The binder covers the exposed strands near the N-terminus of a DUF306 domain-containing protein from Cereibacter changlensis, along with neighbouring loops. Its own strands pair with the target's backbone, while its side chains meet a mixture of hydrophobic and charged residues.

Target sequence: MTGMPYPKSVSVIRGEERLTGCGGDPLSLLQGDWQVTRLEGMPSSGLTLEVAGDRLAGRSACNRYTTALTLTGETLTVAAPAATRMACPAAAMQTEAAFSALLGRVSGFDLGSDGALLLLGEGKELLRATR

Starting binder: QEIYFVTITNEELDKFESGEPMYFDEYGNVLPKPKPGSLAVRLPPSEKKFKRDGETQTLKIEVKDN

Predicted structure:
């Protein structure tokens, strides 16, 4: 079945008709602590995604952030993050800004065949993470 | 494996059969949007349709971990 991944298989039955599909809570697939390995195809470090329920937190280079995930239908939305504001080396601050802007562009997710998390938006992979 | 019995209107069932996800609470009622603990279900679009009898239908849903 194409589209957003689901954690479970389902059968829906009425009378003699049986149709199969997918189901469960798709947010369950996001749970846990992820290390971001790519931003828009470029290797990255110092960024994490720590997911518990519908909450997302982690490191954004030298700062920490927290935000919320909302799944509406099959659209994933990341709220604007709240973050600590330590002054950091310029490269780390550029990474933090890019990451924060990227989260606002997320509209979905997928899981790679190797188990990596892909955050999607604008018809493409925006971010890739492993756990 | 878990088994659920859900109640769905004919309008909701039309959307479900077209491939739109449906969300059910623990009592088998359709929710307008997902919430923690709800069961989300999506079917691929199919030419087969469930029989309608009256204004609402009861479906059995069997759920299996992948």
């Amino acid at each position: 079945m194409t589209g957003m991944p689901y954690p479970k298989s389902v059968s829906v039955i009425r009378g003699e008709e049986r149709l199969t599909g997918c189901g469960g809570d798709p947010l369950s697939l996001l749970q846990g602590d992820w290390q971001v390995t790519r931003l828009e195809g470029m290797p990255s470090s110092g960024l994490t995604l720590e997911v518990a329920g519908d909450r997302l937190a982690g490191r954004s280079a030298c700062n920490r952030y927290t935000t919320a995930l909302t799944l509406t239908g099959e659209t994933l939305t990341v709220a604007a993050p709240a973050a600590t504001r330590m002054a950091c080396p310029a490269a780390a601050m550029q990474t933090e800004a890019a990451f924060s802007a990227l989260l606002g562009r997320v509209s979905g997710f997928d899981l790679g065949s190797d188990g990596a998390l892909l955050l999607l938006g604008e018809g493409k992979e925006l971010l890739r993470a492993t756990r | 494996q878990e088994i659920y019995f859900v109640t769905i209107t004919n309008e909701e069932l039309d959307k479900f059969e077209s491939g739109e996800p449906m969300y059910f609470d623990e009592y088998g009622n359709v929710l307008p949007k997902p919430k923690p603990g709800s069961l989300a279900v999506r079917l691929p679009p199919s030419e087969k349709k469930f029989k309608r009898d009256g204004e609402t239908q009861t479906l059995k849903i069997e759920v299996k971990d992948n």

All structures and binding outcomes here are predictions, with no experimental measurements behind them. Each mutant is made from, and compared with, the best binder so far, called the template.

## Q57W/D65W

Binder Gln57 hydrogen-bonds to target Arg14, and Asp65 forms a salt bridge with target Lys8. Our model suggests that Q57W/D65W severely hinders recognition of the target. The tryptophans rest against the same residues but lose both polar bonds, probably a poor trade beside positive charges.

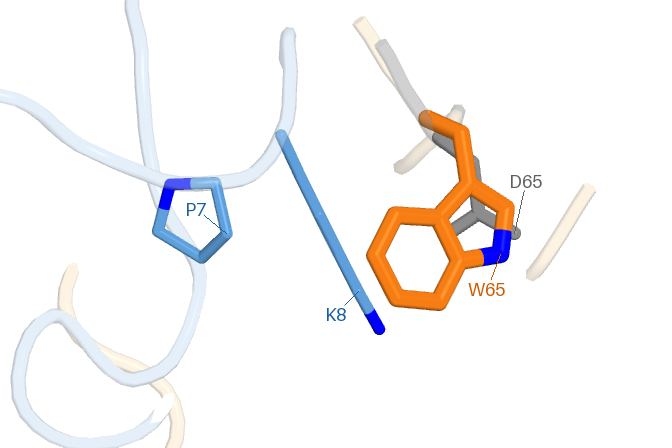
D65W near target Pro7 and Lys8, with the old side chain gray, the new one orange and target residues blue. These views use one predicted model apiece and draw its polar contacts as dashes; the text follows the consensus of the predictions, so the two can differ.

## P21I/P44E

Here P21I/P44E is examined, replacing prolines that touch target Glu74 and Met1, respectively. Predicted binding is enhanced, and this mutant becomes the template. Ile21 additionally reaches target Gly73, while Glu44 hydrogen-bonds to target Thr20 through both backbone and side chain. Proline lacks an amide hydrogen, so replacing it may extend strand pairing, though either mutation could be responsible.

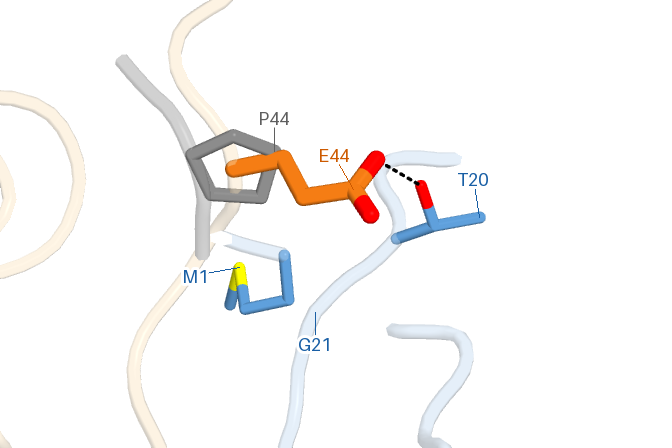
P44E near target Met1, Thr20 and Gly21.

## A40H

Binder Ala40 pairs its backbone with target Gly24. For predicted binding, A40H is neutral. Histidine keeps that bond and lies against target Gly24, Asp25 and Pro26, but the extra contact apparently adds little.

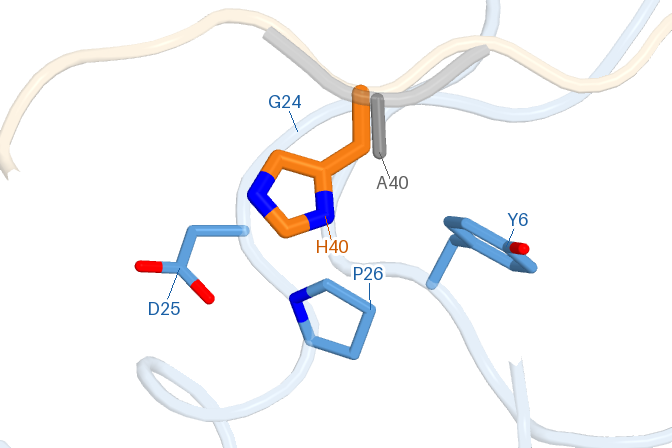
A40H near target Gly24, Asp25 and Pro26.

## Q57E/K60R

Binder Gln57 bonds to target Arg14, while Lys60 touches target Ile13 and pairs with its backbone. Our model suggests that Q57E/K60R hardly affects recognition. Glu57 forms a salt bridge with Arg14, and Arg60 behaves like lysine. Exchanging one exposed polar bond for another may yield little.

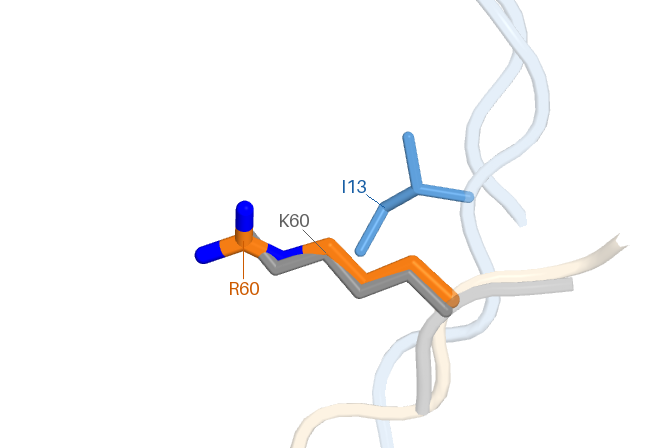
K60R beside target Ile13.

## F50Y

Binder Phe50 sits in a loop against target Val12, Ile13, Arg14, Glu17 and Leu19. With F50Y, modelled binding is essentially unchanged. Tyrosine gains a hydrogen bond to the Val12 backbone but leaves Ile13, perhaps an even exchange.

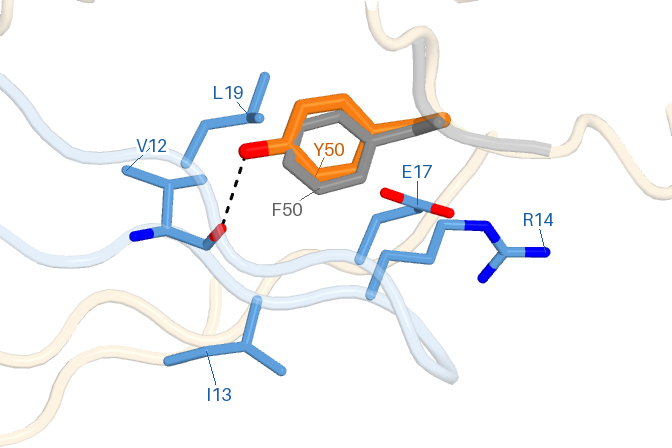
F50Y among target Val12, Ile13, Arg14, Glu17 and Leu19.

## I21T/A40G

Binder Ile21 touches target Gly73 and Glu74, and Ala40 pairs with target Gly24. For predicted binding, I21T/A40G is detrimental. Thr21 trades its packing for a hydrogen bond to target Tyr6. Gly40 keeps the backbone bond, but its flexibility may loosen the strand; the two effects cannot be separated.

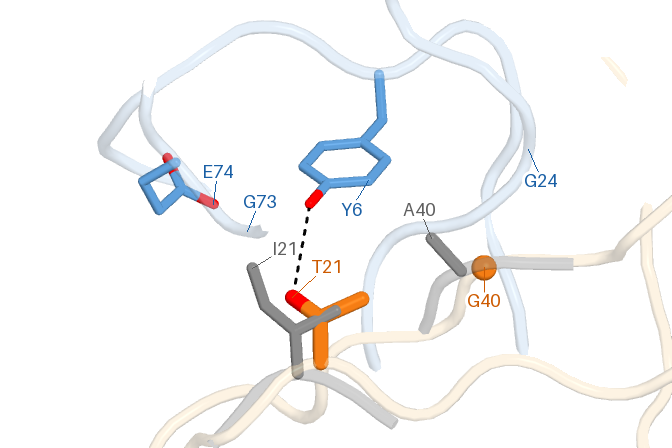
I21T/A40G near target Tyr6, Gly24, Gly73 and Glu74.

## F50M

F50M replaces the binder ring lying between target Val12 and Leu19. Our model suggests that recognition stays about the same. Methionine reaches the same target residues, so an aromatic ring seems unnecessary.

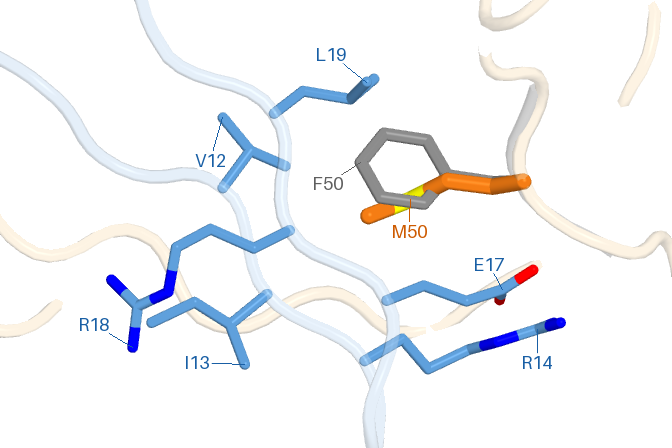
F50M near target Val12, Arg14, Glu17 and Leu19.

## K60F

Here K60F is examined, at the binder lysine that touches and pairs with target Ile13. Predicted binding is largely unaffected. Phenylalanine loses the packing but retains the backbone bond, which is probably what matters here.

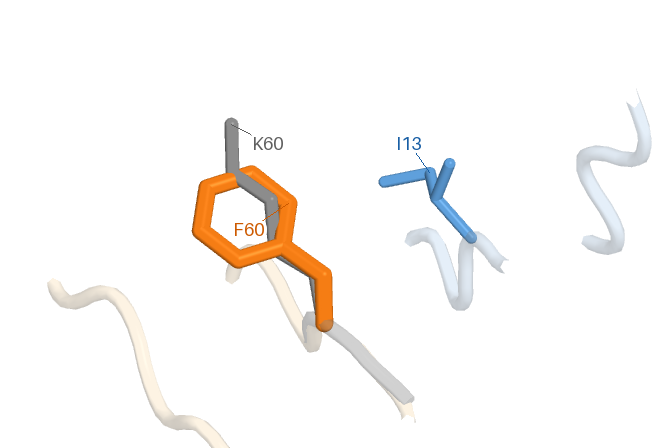
K60F beside target Ile13.

## F50R

F50R puts a charge where binder Phe50 meets target Val12, Leu19 and their neighbours. For modelled binding, it is neutral. Arginine gives up the hydrophobic contacts and forms a salt bridge with target Glu17. That may compensate, although like charges approach each other elsewhere, including binder Arg52 and target Arg14.

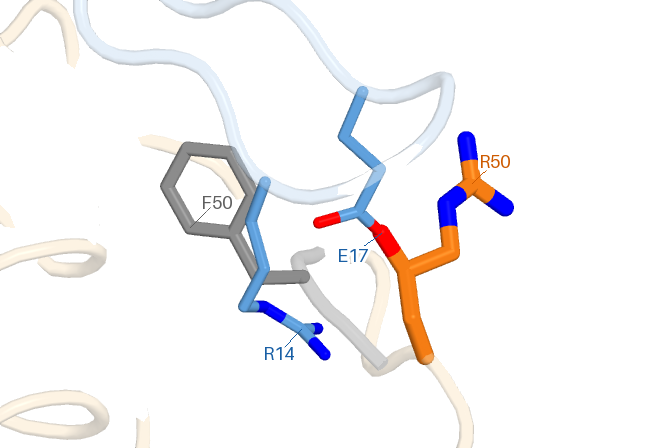
F50R near target Arg14 and Glu17, with the old binder laid onto the new pose.

## E44Y/N66Y

Binder Glu44 bonds to target Thr20, and the terminal Asn66 to target Tyr6, Pro7 and Ser9. Our model suggests that E44Y/N66Y hinders recognition. Tyr44 keeps the backbone pairing but loses the side-chain bond, while Tyr66 swaps asparagine's hydrogen bonds for one to the target Lys8 backbone. Both rings pack against the target, apparently without repaying these losses.

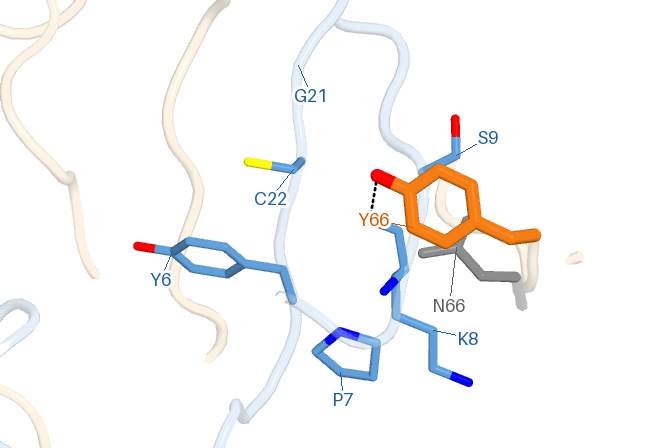
N66Y near target Tyr6, Pro7, Lys8 and Ser9.

## F50L/K64H

Binder Phe50 covers the target's Val12–Leu19 patch, and Lys64 pairs with target Ser9. With F50L/K64H, computed binding barely changes. Leucine leaves Val12 and Ile13, again suggesting that position 50 is forgiving, and histidine preserves the backbone bond.

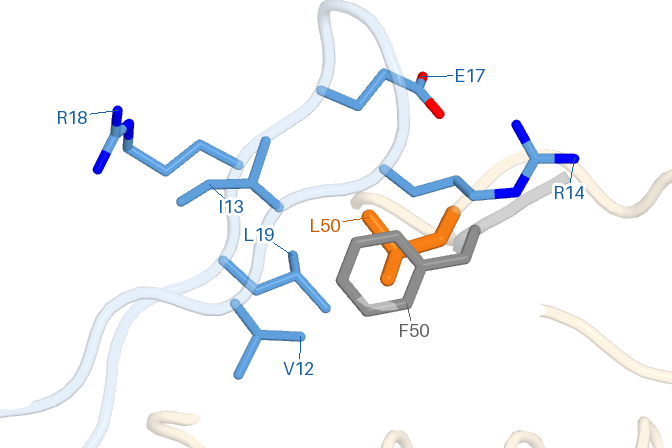
F50L near target Val12, Arg14, Glu17 and Leu19.

## L39D/E44M

Binder Leu39 grazes target Gly24, while Glu44 bonds to target Thr20. For predicted binding, L39D/E44M is detrimental. Asp39 makes only marginal contact, Met44 loses the side-chain hydrogen bond, and binder Asp65 loses its salt bridge to target Lys8. As with Tyr44, the missing Thr20 bond is a plausible but unisolated cause.

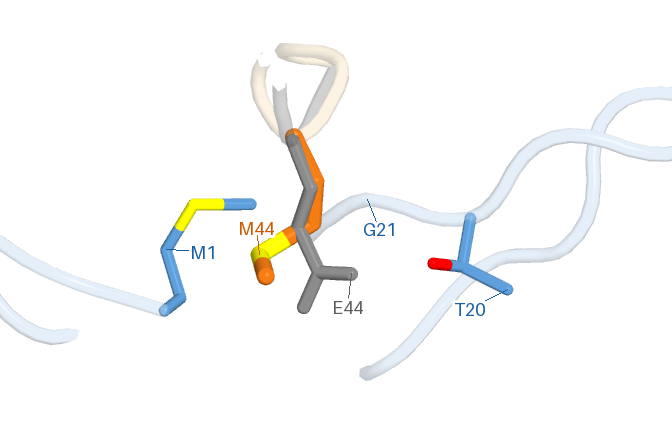
E44M near target Met1, Thr20 and Gly21.

## L59K

Binder Leu59 lies against target Val12 and Arg14. Our model suggests that L59K severely hinders recognition. The complex cannot be placed reliably, so its contacts are unknown. A positive charge probably suits neither hydrophobic Val12 nor positive Arg14.

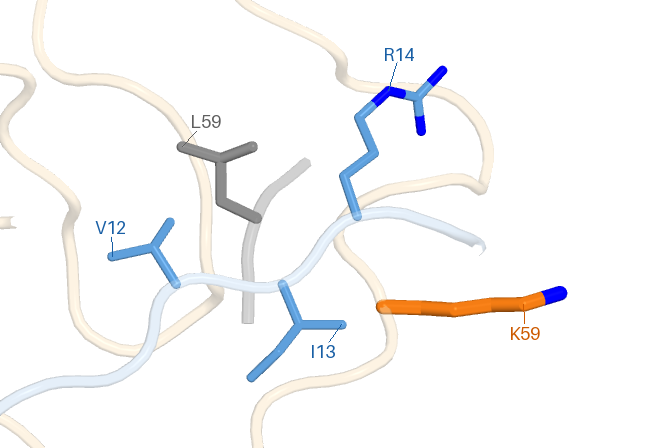
L59K near target Val12, Ile13 and Arg14, with the mutant laid onto the template's pose.

## I61V/D65N

Binder Ile61 touches target Val10 and Val12, and Asp65 bridges to target Lys8. With I61V/D65N, predicted binding is about the same. Val61 retains Val12 but loses Val10, and Asn65 hydrogen-bonds to Lys8. These conservative changes seem to preserve enough of the original chemistry.

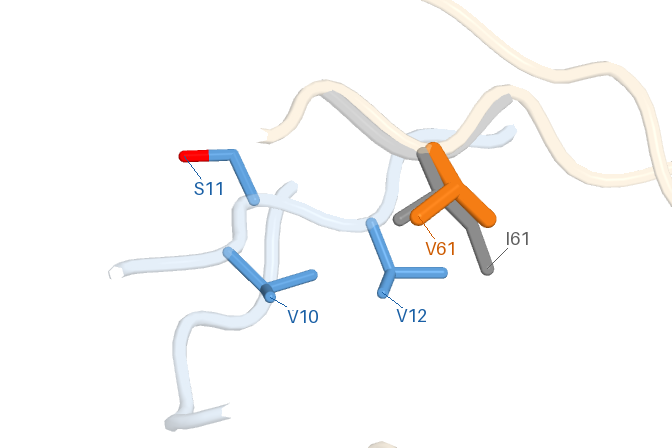
I61V near target Val10, Ser11 and Val12.

## D53Y/N66D

Binder Asp53 only brushes target Arg14, whereas Asn66 bonds to target Tyr6, Pro7 and Ser9. For modelled binding, D53Y/N66D is strongly detrimental. Tyr53 finds no stable partner, Asp66 loses its bonds to the Tyr6 and Ser9 backbones, and the binder shifts. Aspartate lacks asparagine's side-chain hydrogen donor, which may weaken this anchor, though D53Y could also contribute.

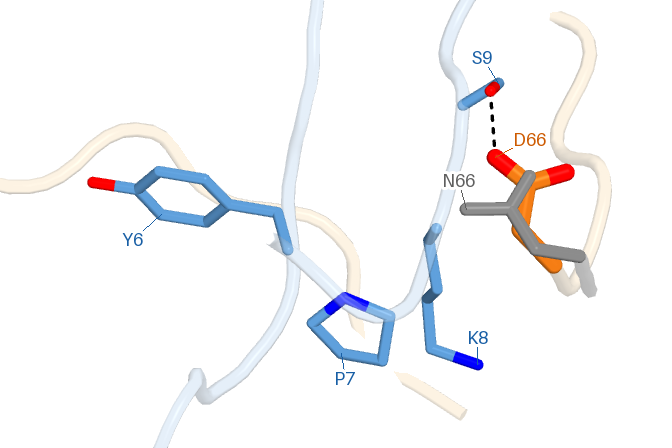
N66D near target Tyr6, Pro7, Lys8 and Ser9.

## P34Y

Binder Pro34, in a loop, scarcely reaches target Leu71. Our model suggests that P34Y enhances recognition, and it becomes the template. Tyrosine packs against target Asp25, Leu27 and Leu71 and hydrogen-bonds to Asp25, while nearby binder residues gain contacts. A ring with a polar tip seems well matched to this mixed patch.

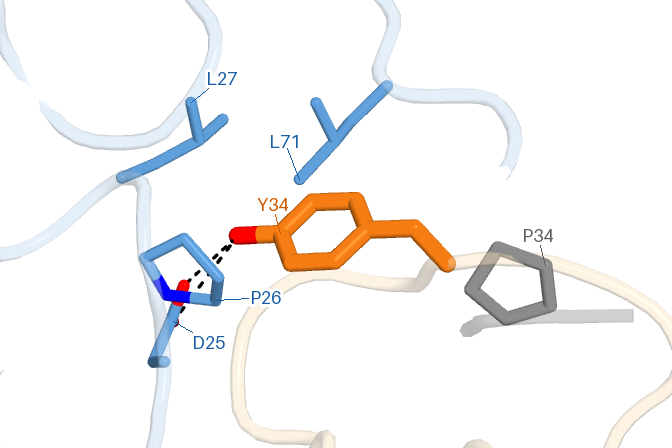
P34Y near target Asp25, Pro26, Leu27 and Leu71.

## L43Y/E62D

Binder Leu43 touches target Val12 and Leu19, while Glu62 pairs with target Ser11, touches Ile13 and bridges to Arg18. With L43Y/E62D, predicted binding is greatly diminished. Tyr43 loses Val12, and Asp62 keeps only the backbone bond. Tyrosine may be too bulky, aspartate too short, or both.

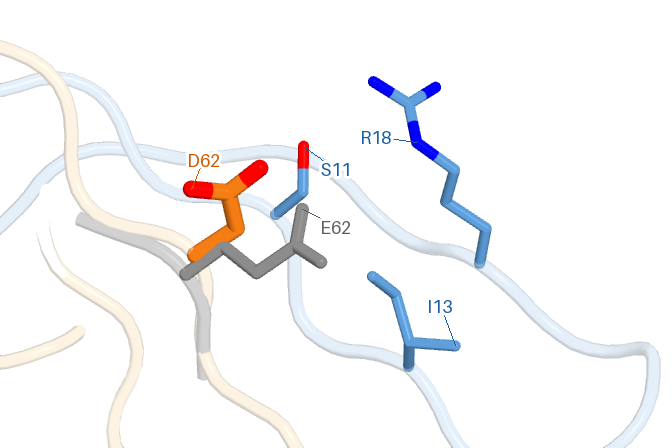
E62D near target Ser11, Ile13 and Arg18.

## R42W/V63I

Binder Arg42 bridges to target Glu74, touches Met1 and bonds to the Thr2 and Cys22 backbones; Val63 touches target Lys8 and Val10. For predicted binding, R42W/V63I is detrimental. Trp42 still pairs with Cys22 and packs against target Tyr6, but loses the salt bridge and the Thr2 bond. Since Ile63 keeps valine's contacts, losing arginine is the likelier cause.

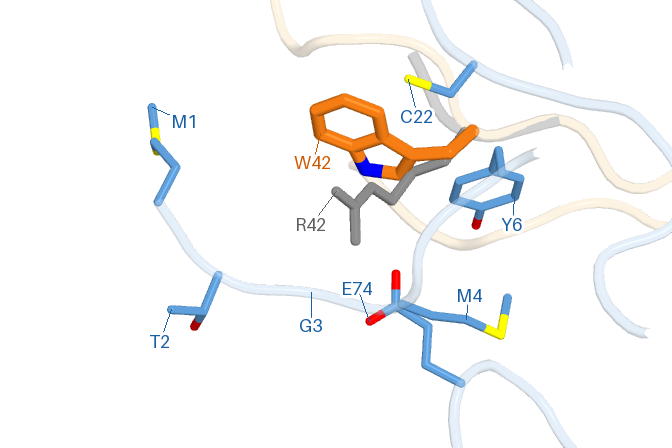
R42W near target Met1, Thr2, Tyr6, Cys22 and Glu74.

## I21T/V63A

In the current template, binder Ile21 touches target Tyr6 and Gly73, and Val63 touches target Lys8 and Val10. Our model suggests that I21T/V63A enhances recognition, making it the template. Thr21 keeps that packing and hydrogen-bonds to target Tyr6 and Glu74, while Ala63 makes little contact. Binder Tyr34 also gains a backbone bond to target Leu71. Threonine's added bonds may help, but I21T fared worse alongside A40G, so the companion mutation or the newer template probably matters.

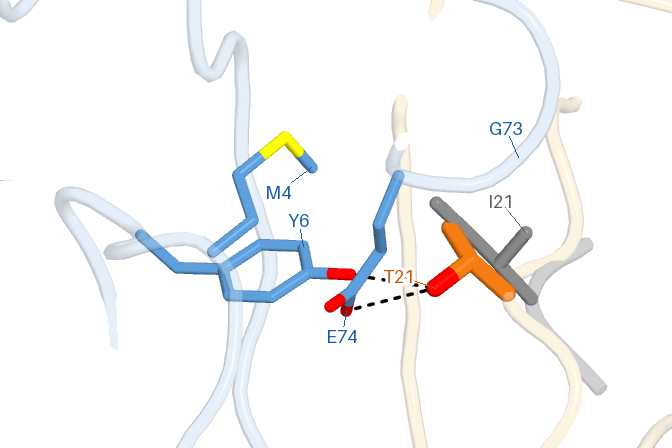
I21T near target Met4, Tyr6, Gly73 and Glu74.

## The resulting binder

The best design carries P21T/P34Y/P44E/V63A. It is predicted to bind far better than the starting binder, with a confidently modelled interface.

Final binder: QEIYFVTITNEELDKFESGETMYFDEYGNVLPKYKPGSLAVRLEPSEKKFKRDGETQTLKIEAKDN

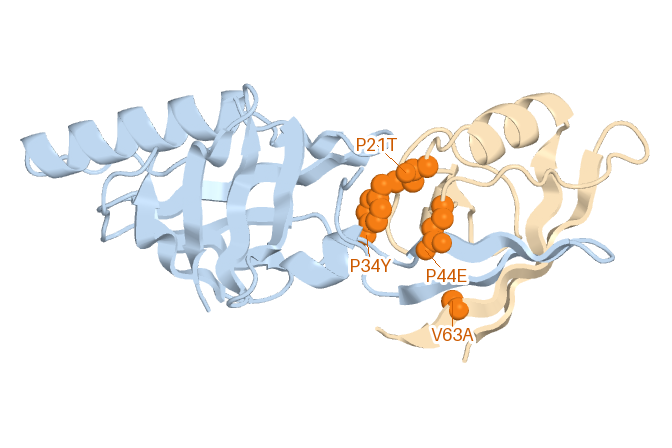
The final complex, with the target pale blue, the binder pale orange and side chains that differ from the start as orange spheres.

The predictions favor a binder that pairs its backbone with target Ser9, Ser11 and Ile13 through positions 64, 62 and 60, and with target Thr20, Cys22 and Gly24 through positions 44, 42 and 40. They favor aliphatic side chains at 43, 59 and 61 over target Val12, and tyrosine at 34 against target Asp25, Leu27 and Leu71.

The preferred polar partners are binder Arg42 for target Glu74, Glu44 for Thr20, Glu62 for Arg18, Asn66 for the stretch from Tyr6 to Ser9 and, in the final context, Thr21 for Tyr6 and Glu74. These preferences rest on paired mutations and are therefore less certain. Positions 50 and 60 accept varied side chains, while 57 and 65 tolerate polar replacements.

The models argue against lysine at 59 and, more tentatively, against glycine at 40, tyrosine at 43, aspartate at 62 or 66, and large aromatic rings in place of side chains that make salt bridges or hydrogen bonds.